Biochemist: How does a small helical binder grip a site where exposed hydrophobic side chains and strand backbone lie among arginines? The target is a carboxypeptidase regulatory-like domain-containing protein from Pirellulaceae.

Target sequence: MNQTALRMSPSLFAVGCFALFTWIAGCNSNSAMSLVTGKVTMDGKPYANAQVRFVPETGRPSIGLTNEEGVYRLVYIRDTLGAAPGSYKVDITTVHQSTSDADGGKEPPEKIPPKYNTRTELTKTVEPGENVIDFELQSK

Starting binder: SEEIEKKVNEIIDEMGDDYFDDILVMIENFKFQKASAGTAIRILKNQVKNPFSEVKRSEKEKKEIRKEAKRELKEFLKENQ

Folding the sequences together gives this model.
Amino acid sequence: MNQTALRMSPSLFAVGCFALFTWIAGCNSNSAMSLVTGKVTMDGKPYANAQVRFVPETGRPSIGLTNEEGVYRLVYIRDTLGAAPGSYKVDITTVHQSTSDADGGKEPPEKIPPKYNTRTELTKTVEPGENVIDFELQSK
Amino acid sequence: SEEIEKKVNEIIDEMGDDYFDDILVMIENFKFQKASAGTAIRILKNQVKNPFSEVKRSEKEKKEIRKEAKRELKEFLKENQ
């Protein structure tokens, strides 16, 4: 409509691109953003409330949060969705939802194994266009 | 409401000057998830302590992005109570 959906709707975009290809490519960026969505599971079950962070070698990361079905969508900056095509290291951490703002308590331990966050082994490539990138995590 | 205004001010005041874009990124994530205002507030209060992307701006631009982030957050919270 007036924001992210219109900018990231390739079907409407495709109709205009034949005549205005150089205009759109020149205006949006030299590394146009590609949409990235996907699902995170842990031991085969949807994993809600996880931050999925795609970290490029240089520049700004893209961030998504998984919903109750384990589905995320990357946001780059403001309302610009996706990530530039390229290679990414990915970390996935559980988002803490405290019932108390300043409970002097300790955050619960991270349930997601370190190989998916602090010592991430996850690498993914974003291709031009639309990407569906899933993460099938194992608790062991 | 006055309670939402107070929570917005607390988040905005605690966020570091170069990190207001993180608030806008998080709002887009909350919209996708259809997060409630309460959930969004709780998540943001933790995120201000762990910002993820610094964006350098002039002092004038910092004031403008701060105002935009505050406005967008207030609108989101009011619509998702």
């Amino acid at each position: 409509m007036n924001q992210t959906a219109l900018r990231m709707s390739p079907s409407l975009f495709a109709v205009g691109c034949f005549a205005l290809f150089t205009w759109i490519a020149g205006c949006n960026s030299n590394s146009a953003m590609s949409l990235v969505t996907g699902k995170v599971t842990m031991d085969g079950k949807p994993y809600a409330n996880a931050q999925v962070r795609f970290v490029p070698e240089t520049g700004r990361p893209s961030i998504g949060l998984t919903n109750e079905e384990g589905v995320y969508r990357l946001v780059y900056i403001r309302d610009t969705l996706g990530a530039a095509p390229g290679s990414y290291k990915v970390d996935i951490t559980t988002v803490h939802q405290s019932t108390s703002d300043a409970d002097g308590g300790k955050e619960p331990p991270e349930k997601i194994p370190p190989k998916y966050n602090t010592r991430t082994e996850l690498t993914k490539t974003v291709e031009p266009g639309e990407n569906v990138i899933d993460f099938e995590l194992q608790s062991k | 409401s006055e309670e939402i205004e107070k929570k917005v001010n607390e988040i905005i005041d605690e966020m570091g000057d170069d990190y207001f874009d993180d608030i806008l990124v998080m709002i887009e994530n909350f919209k996708f998830q259809k997060a409630s205002a309460g959930t969004a507030i709780r998540i943001l209060k933790n995120q201000v302590k762990n910002p993820f992307s610094e964006v350098k701006r002039s002092e004038k631009e910092k004031k403008e992005i701060r105002k935009e982030a505050k406005r967008e957050l207030k609108e989101f919270l009011k619509e998702n109570q």

Structural biologist: It has to cover the greasy patches while accommodating the polar groups. Here the binder's second helix lies across target I63, L65 and V75, with acidic side chains near target R60 and R78. All structures and outcomes we discuss are computed, not measured.

Biochemist: Is F32D in the binder a favourable substitution?

Structural biologist: No, it is predicted to be strongly unfavourable. F32, on the second helix, rests against target V71, Y72 and R73. Aspartate makes a salt bridge to R73 but gives up the other two, so charge pairing seems a poor replacement for broad aromatic coverage.

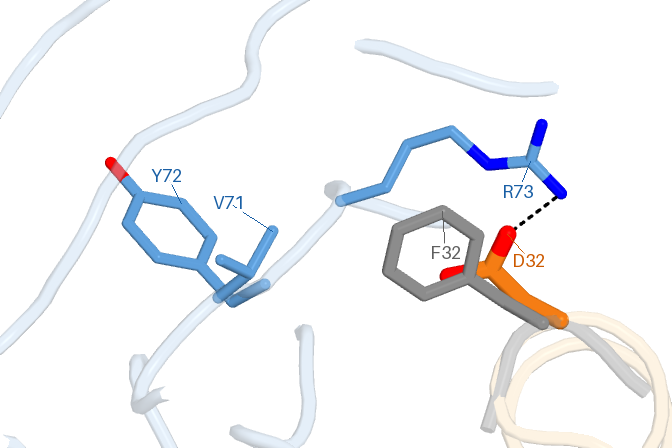
F32D beside target V71, Y72 and R73, with the old side chain gray, the new one orange and target residues blue. Dashes in these pictures mark polar contacts in a single prediction; the text goes by what most predictions agree on, which may be fewer bonds.

Biochemist: Does I65L give the target a stronger partner than the parent sequence?

Structural biologist: No, an equivalent one in the prediction. Either isomer at this fourth-helix position only grazes target R78, so its shape probably matters little.

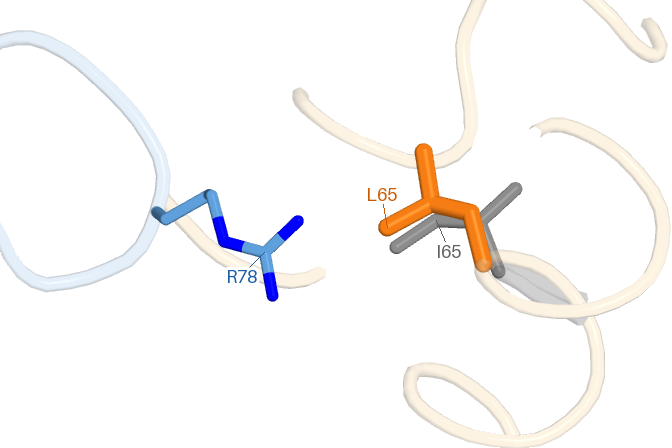
I65L near target R78.

Biochemist: Is L24F worth making?

Structural biologist: Not for binding; no change is expected. Phenylalanine, like leucine, leans from the second helix onto target R78. Binder E72 gains a salt bridge to that arginine, while binder E28 loses contact with target D79.

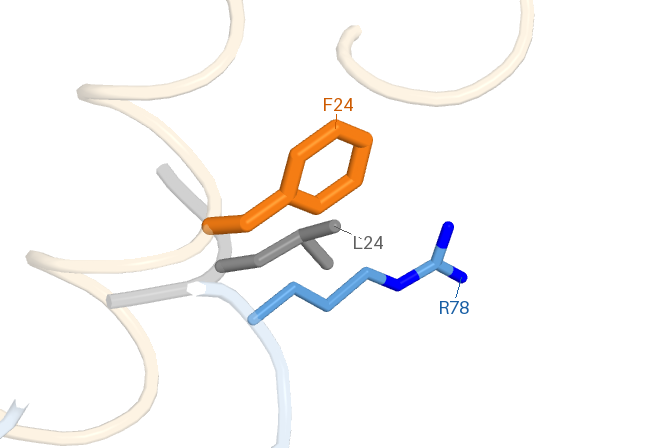
L24F beside target R78.

Biochemist: Gain, loss or no change from K45E?

Structural biologist: No predicted change. K45, on the third helix, pairs with target D101, whereas glutamate finds no lasting partner. That salt bridge appears dispensable, perhaps because water competes well for both charges.

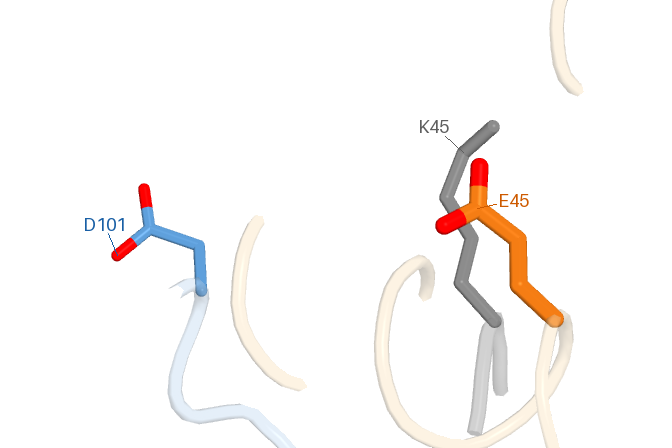
K45E with target D101.

Biochemist: Is L24F+M26F favourable?

Structural biologist: It is predicted to be neutral. F24 still meets target R78. On the same helix, M26 lies against target L65, while F26 only brushes target Q51 and I63. Since L24F alone is also neutral, the methionine contact looks expendable.

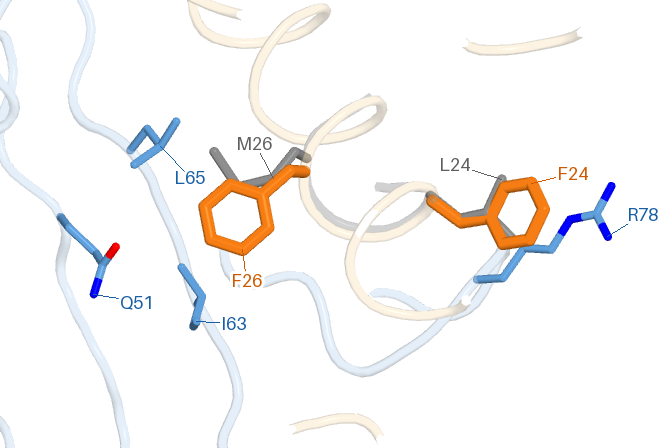
L24F+M26F with target Q51, I63, L65 and R78.

Biochemist: Does E68Q make a stronger partner?

Structural biologist: No, a comparable one, as modelled. Removing this fourth-helix charge reduces a salt bridge with target R78 to a glancing contact, so that ion pair also seems to contribute little.

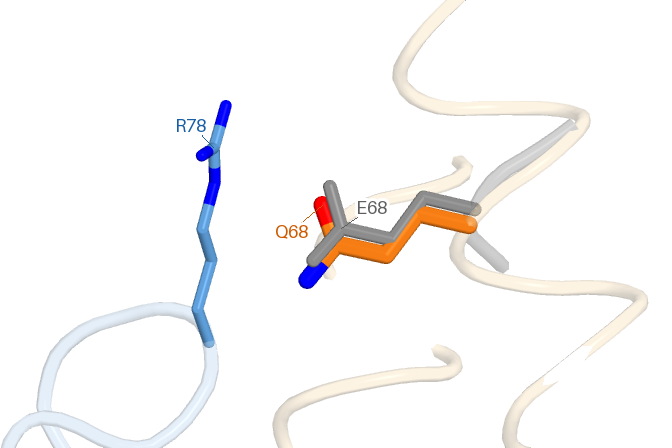
E68Q near target R78.

Biochemist: Is F52Y+I65E worth it?

Structural biologist: Probably not; binding is predicted to fall sharply. F52, in a binder loop, sits on target I63, but tyrosine lies against target R60 and P61 instead. Binder E65 loses isoleucine's faint contact with target R78. The hydroxyl may suit the hydrophobic spot poorly, or glutamate may unsettle the binder; this mutant cannot separate them.

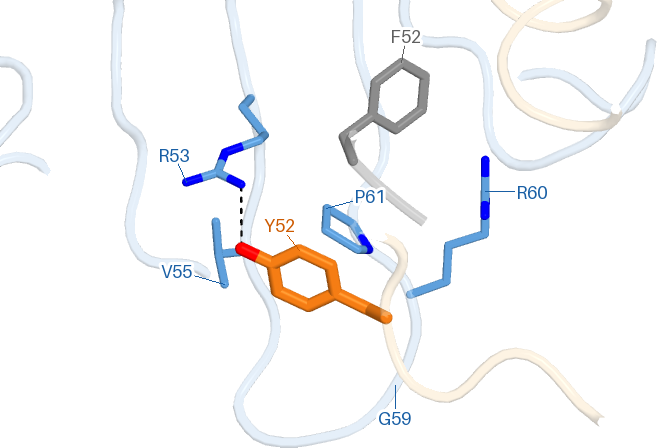
F52Y near target R60 and P61, with the old binder laid onto the new pose.

Biochemist: Gain, loss or no change from Q33A?

Structural biologist: A predicted gain. Q33, on the second helix, hydrogen-bonds to the backbone of target L65 and T66. Alanine gives up those bonds but stays against target L65 and N67. Elsewhere, binder T39 gains a hydrogen bond to target Q97, and the backbone of binder S53 gains one to target R60, though binder N46 loses its bond to target H96. A smaller side chain may let the binder settle better. This mutant becomes the parent sequence.

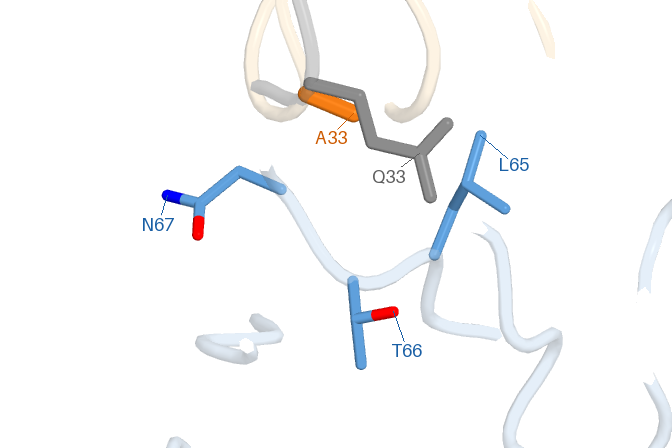
Q33A with target L65, T66 and N67, the old binder laid onto the new pose.

Biochemist: Is A35I favourable?

Structural biologist: Neither favourable nor harmful, by the prediction. Alanine in this loop makes no consistent contact, whereas isoleucine reaches target L65. Binder S53 meanwhile trades a hydrogen bond to target R60 for packing, so the changes may cancel.

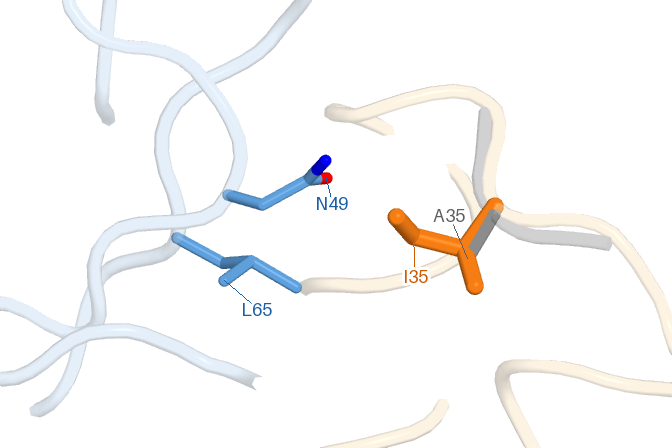
A35I near target N49 and L65.

Biochemist: Does R42K give a stronger partner?

Structural biologist: No, the computed binding is much the same. Arginine on the third helix skims target Q97 and S98, and lysine rests on S98. Either long, positive side chain seems acceptable beside this polar loop.

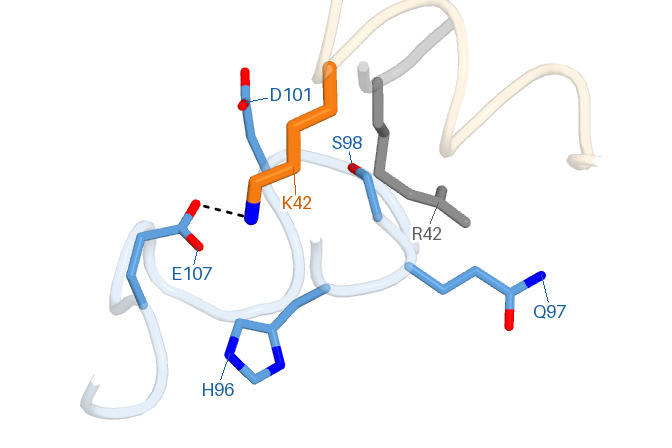
R42K with target H96, Q97, S98, D101 and E107.

Biochemist: Is L24F+A33P worth trying?

Structural biologist: Probably not; weaker binding is predicted. F24 keeps the contact with target R78, and proline adds target T66 to alanine's contacts. But the binder shifts: D21 replaces D22 as the partner of target R60, and binder V25 leaves target V75. Proline lacks the amide hydrogen a helix uses, making it the likelier culprit, though it isn't tested alone.

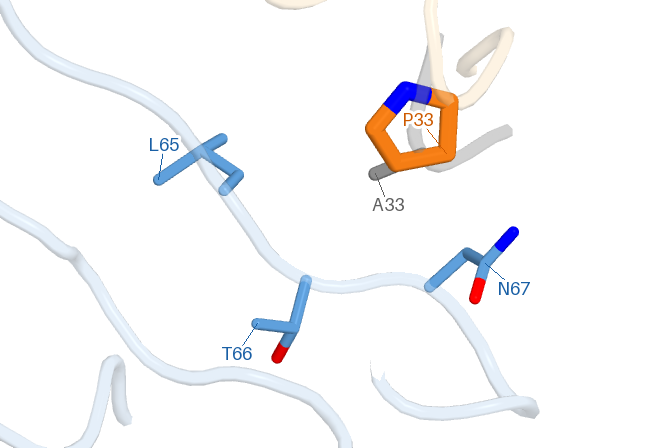
A33P beside target L65, T66 and N67.

Biochemist: Gain, loss or no change from N29R?

Structural biologist: A large predicted loss. N29, on the second helix, hydrogen-bonds to the backbone of target I63 and L65 and fits against target G64. With arginine, no reliable binding arrangement emerges. A short amide suits that strand, and a long, charged side chain probably cannot fit.

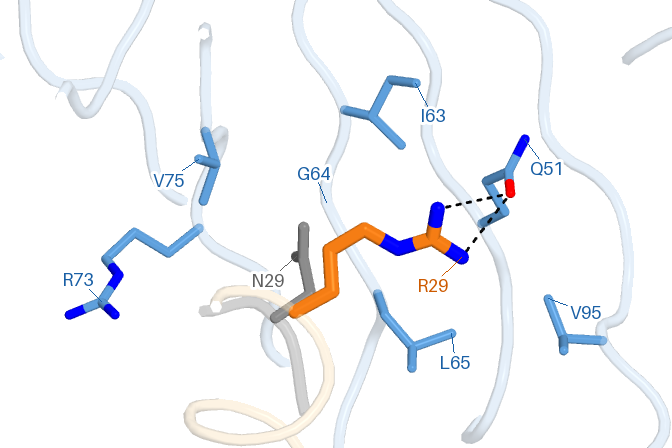
N29R with target I63, G64, L65 and neighbouring residues.

Biochemist: Is N46R favourable?

Structural biologist: It comes out neutral in the prediction. From the third helix, asparagine just reaches target E107. Arginine also brushes target T94 and V95 but forms no salt bridge, and binder T39 loses its bond to target Q97. The position seems peripheral.

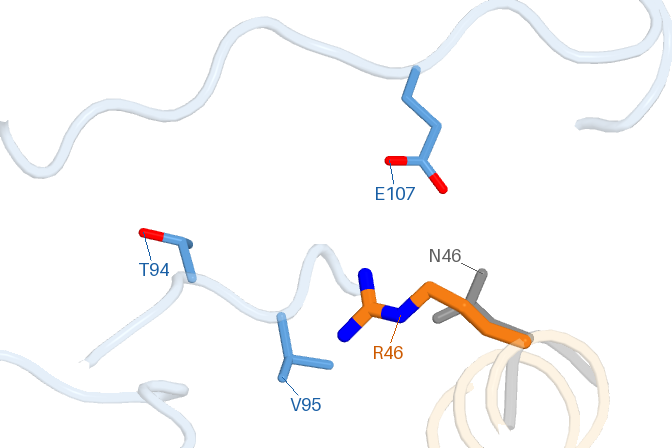
N46R near target T94, V95 and E107.

Biochemist: Does L24F+A35I give a stronger partner than the parent sequence?

Structural biologist: Yes, a stronger one is predicted, and both substitutions carry forward. F24 takes leucine's place on target R78, which gains a salt bridge from binder E72, and I35 adds contact with target L65. Hydrogen bonds from binder T39 and S53 are lost. Each substitution is neutral alone, although L24F is tested that way only before Q33A. Small benefits may add up, but neither can take the credit.

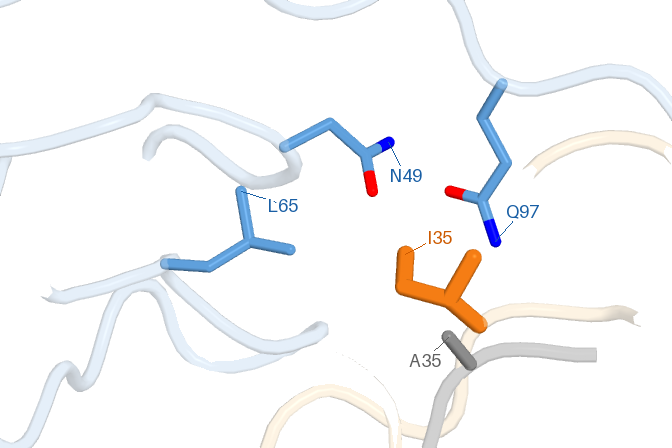
A35I with target N49, L65 and Q97.

Biochemist: Is S53G worth making?

Structural biologist: Probably, yes; a gain in binding is predicted. Glycine loses serine's packing against target R60 but keeps the backbone hydrogen bond. Binder V55 now meets R60, binder F32 reaches target N67, and binder D21 bonds to the backbone of target R78. Glycine's conformational freedom may let this loop seat better. It joins the parent sequence.

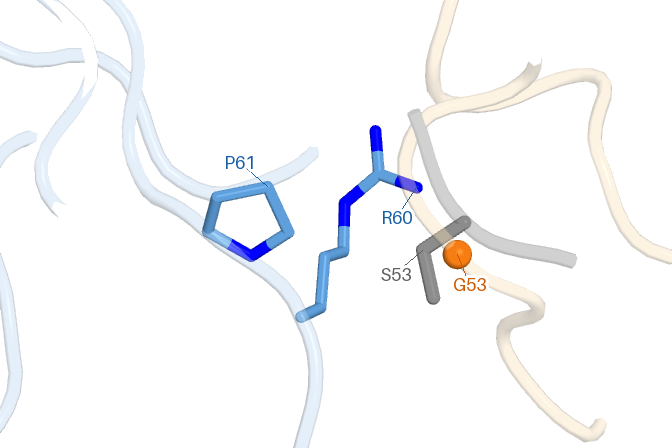
S53G beside target R60 and P61.

Biochemist: Gain, loss or no change from M26R+F32L?

Structural biologist: A large loss is predicted. M26 now only grazes target Q51 and I63, and arginine retains just Q51. Leucine keeps target R73 but abandons N67, V71 and Y72. The binder shifts, breaking its E28 salt bridge to target R73. Losing the ring would fit the F32D result, but M26R may contribute too.

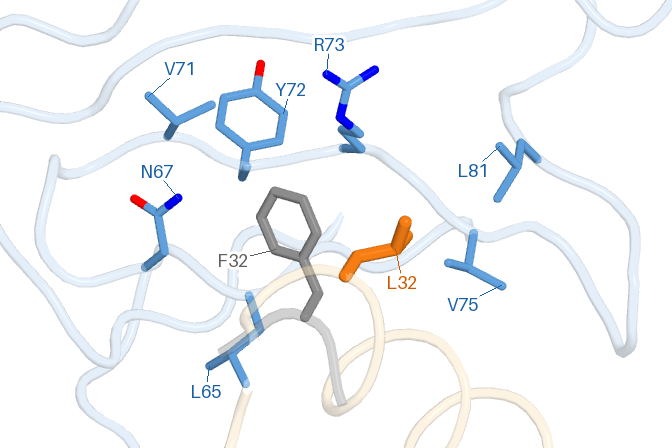
F32L with target N67, V71, Y72, R73 and neighbouring residues.

Biochemist: Which design comes out best overall?

Structural biologist: The one carrying L24F+Q33A+A35I+S53G. It is predicted to bind far better than the starting design, with a confidently modelled interface.

Final binder: SEEIEKKVNEIIDEMGDDYFDDIFVMIENFKFAKISAGTAIRILKNQVKNPFGEVKRSEKEKKEIRKEAKRELKEFLKENQ

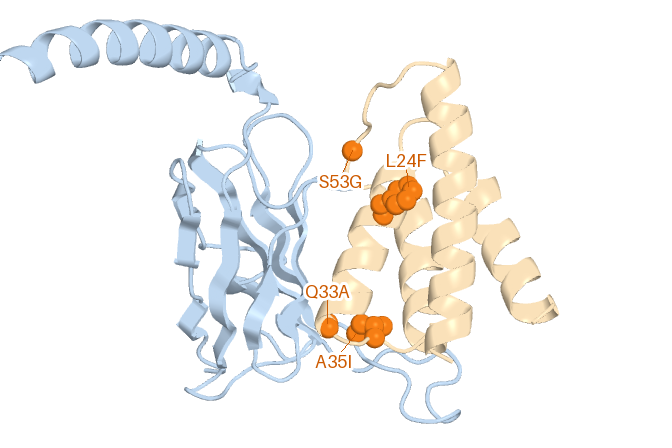
The final complex, with the target pale blue, the binder pale orange and side chains that differ from the start as orange spheres.

Biochemist: So what does this target want from a binder?

Structural biologist: The predictions favour a helix that presents a short amide, N29, to the backbone of target I63 and L65, and an aromatic ring, F32, to target V71, Y72 and R73. Binder V25 and F52 provide hydrophobic cover for target I63, though neither is varied alone. Small residues do well at binder positions 33 and 53, as do F24 and I35 together, against target R78 and L65.

Acidic binder residues pair with the target's arginines, but the salt bridges tested directly, from binder K45 and E68, appear optional. The predictions argue against arginine at binder position 29 and aspartate at 32. Less certainly, because they come in pairs of substitutions, they also disfavour leucine at 32, proline at 33 and tyrosine at 52.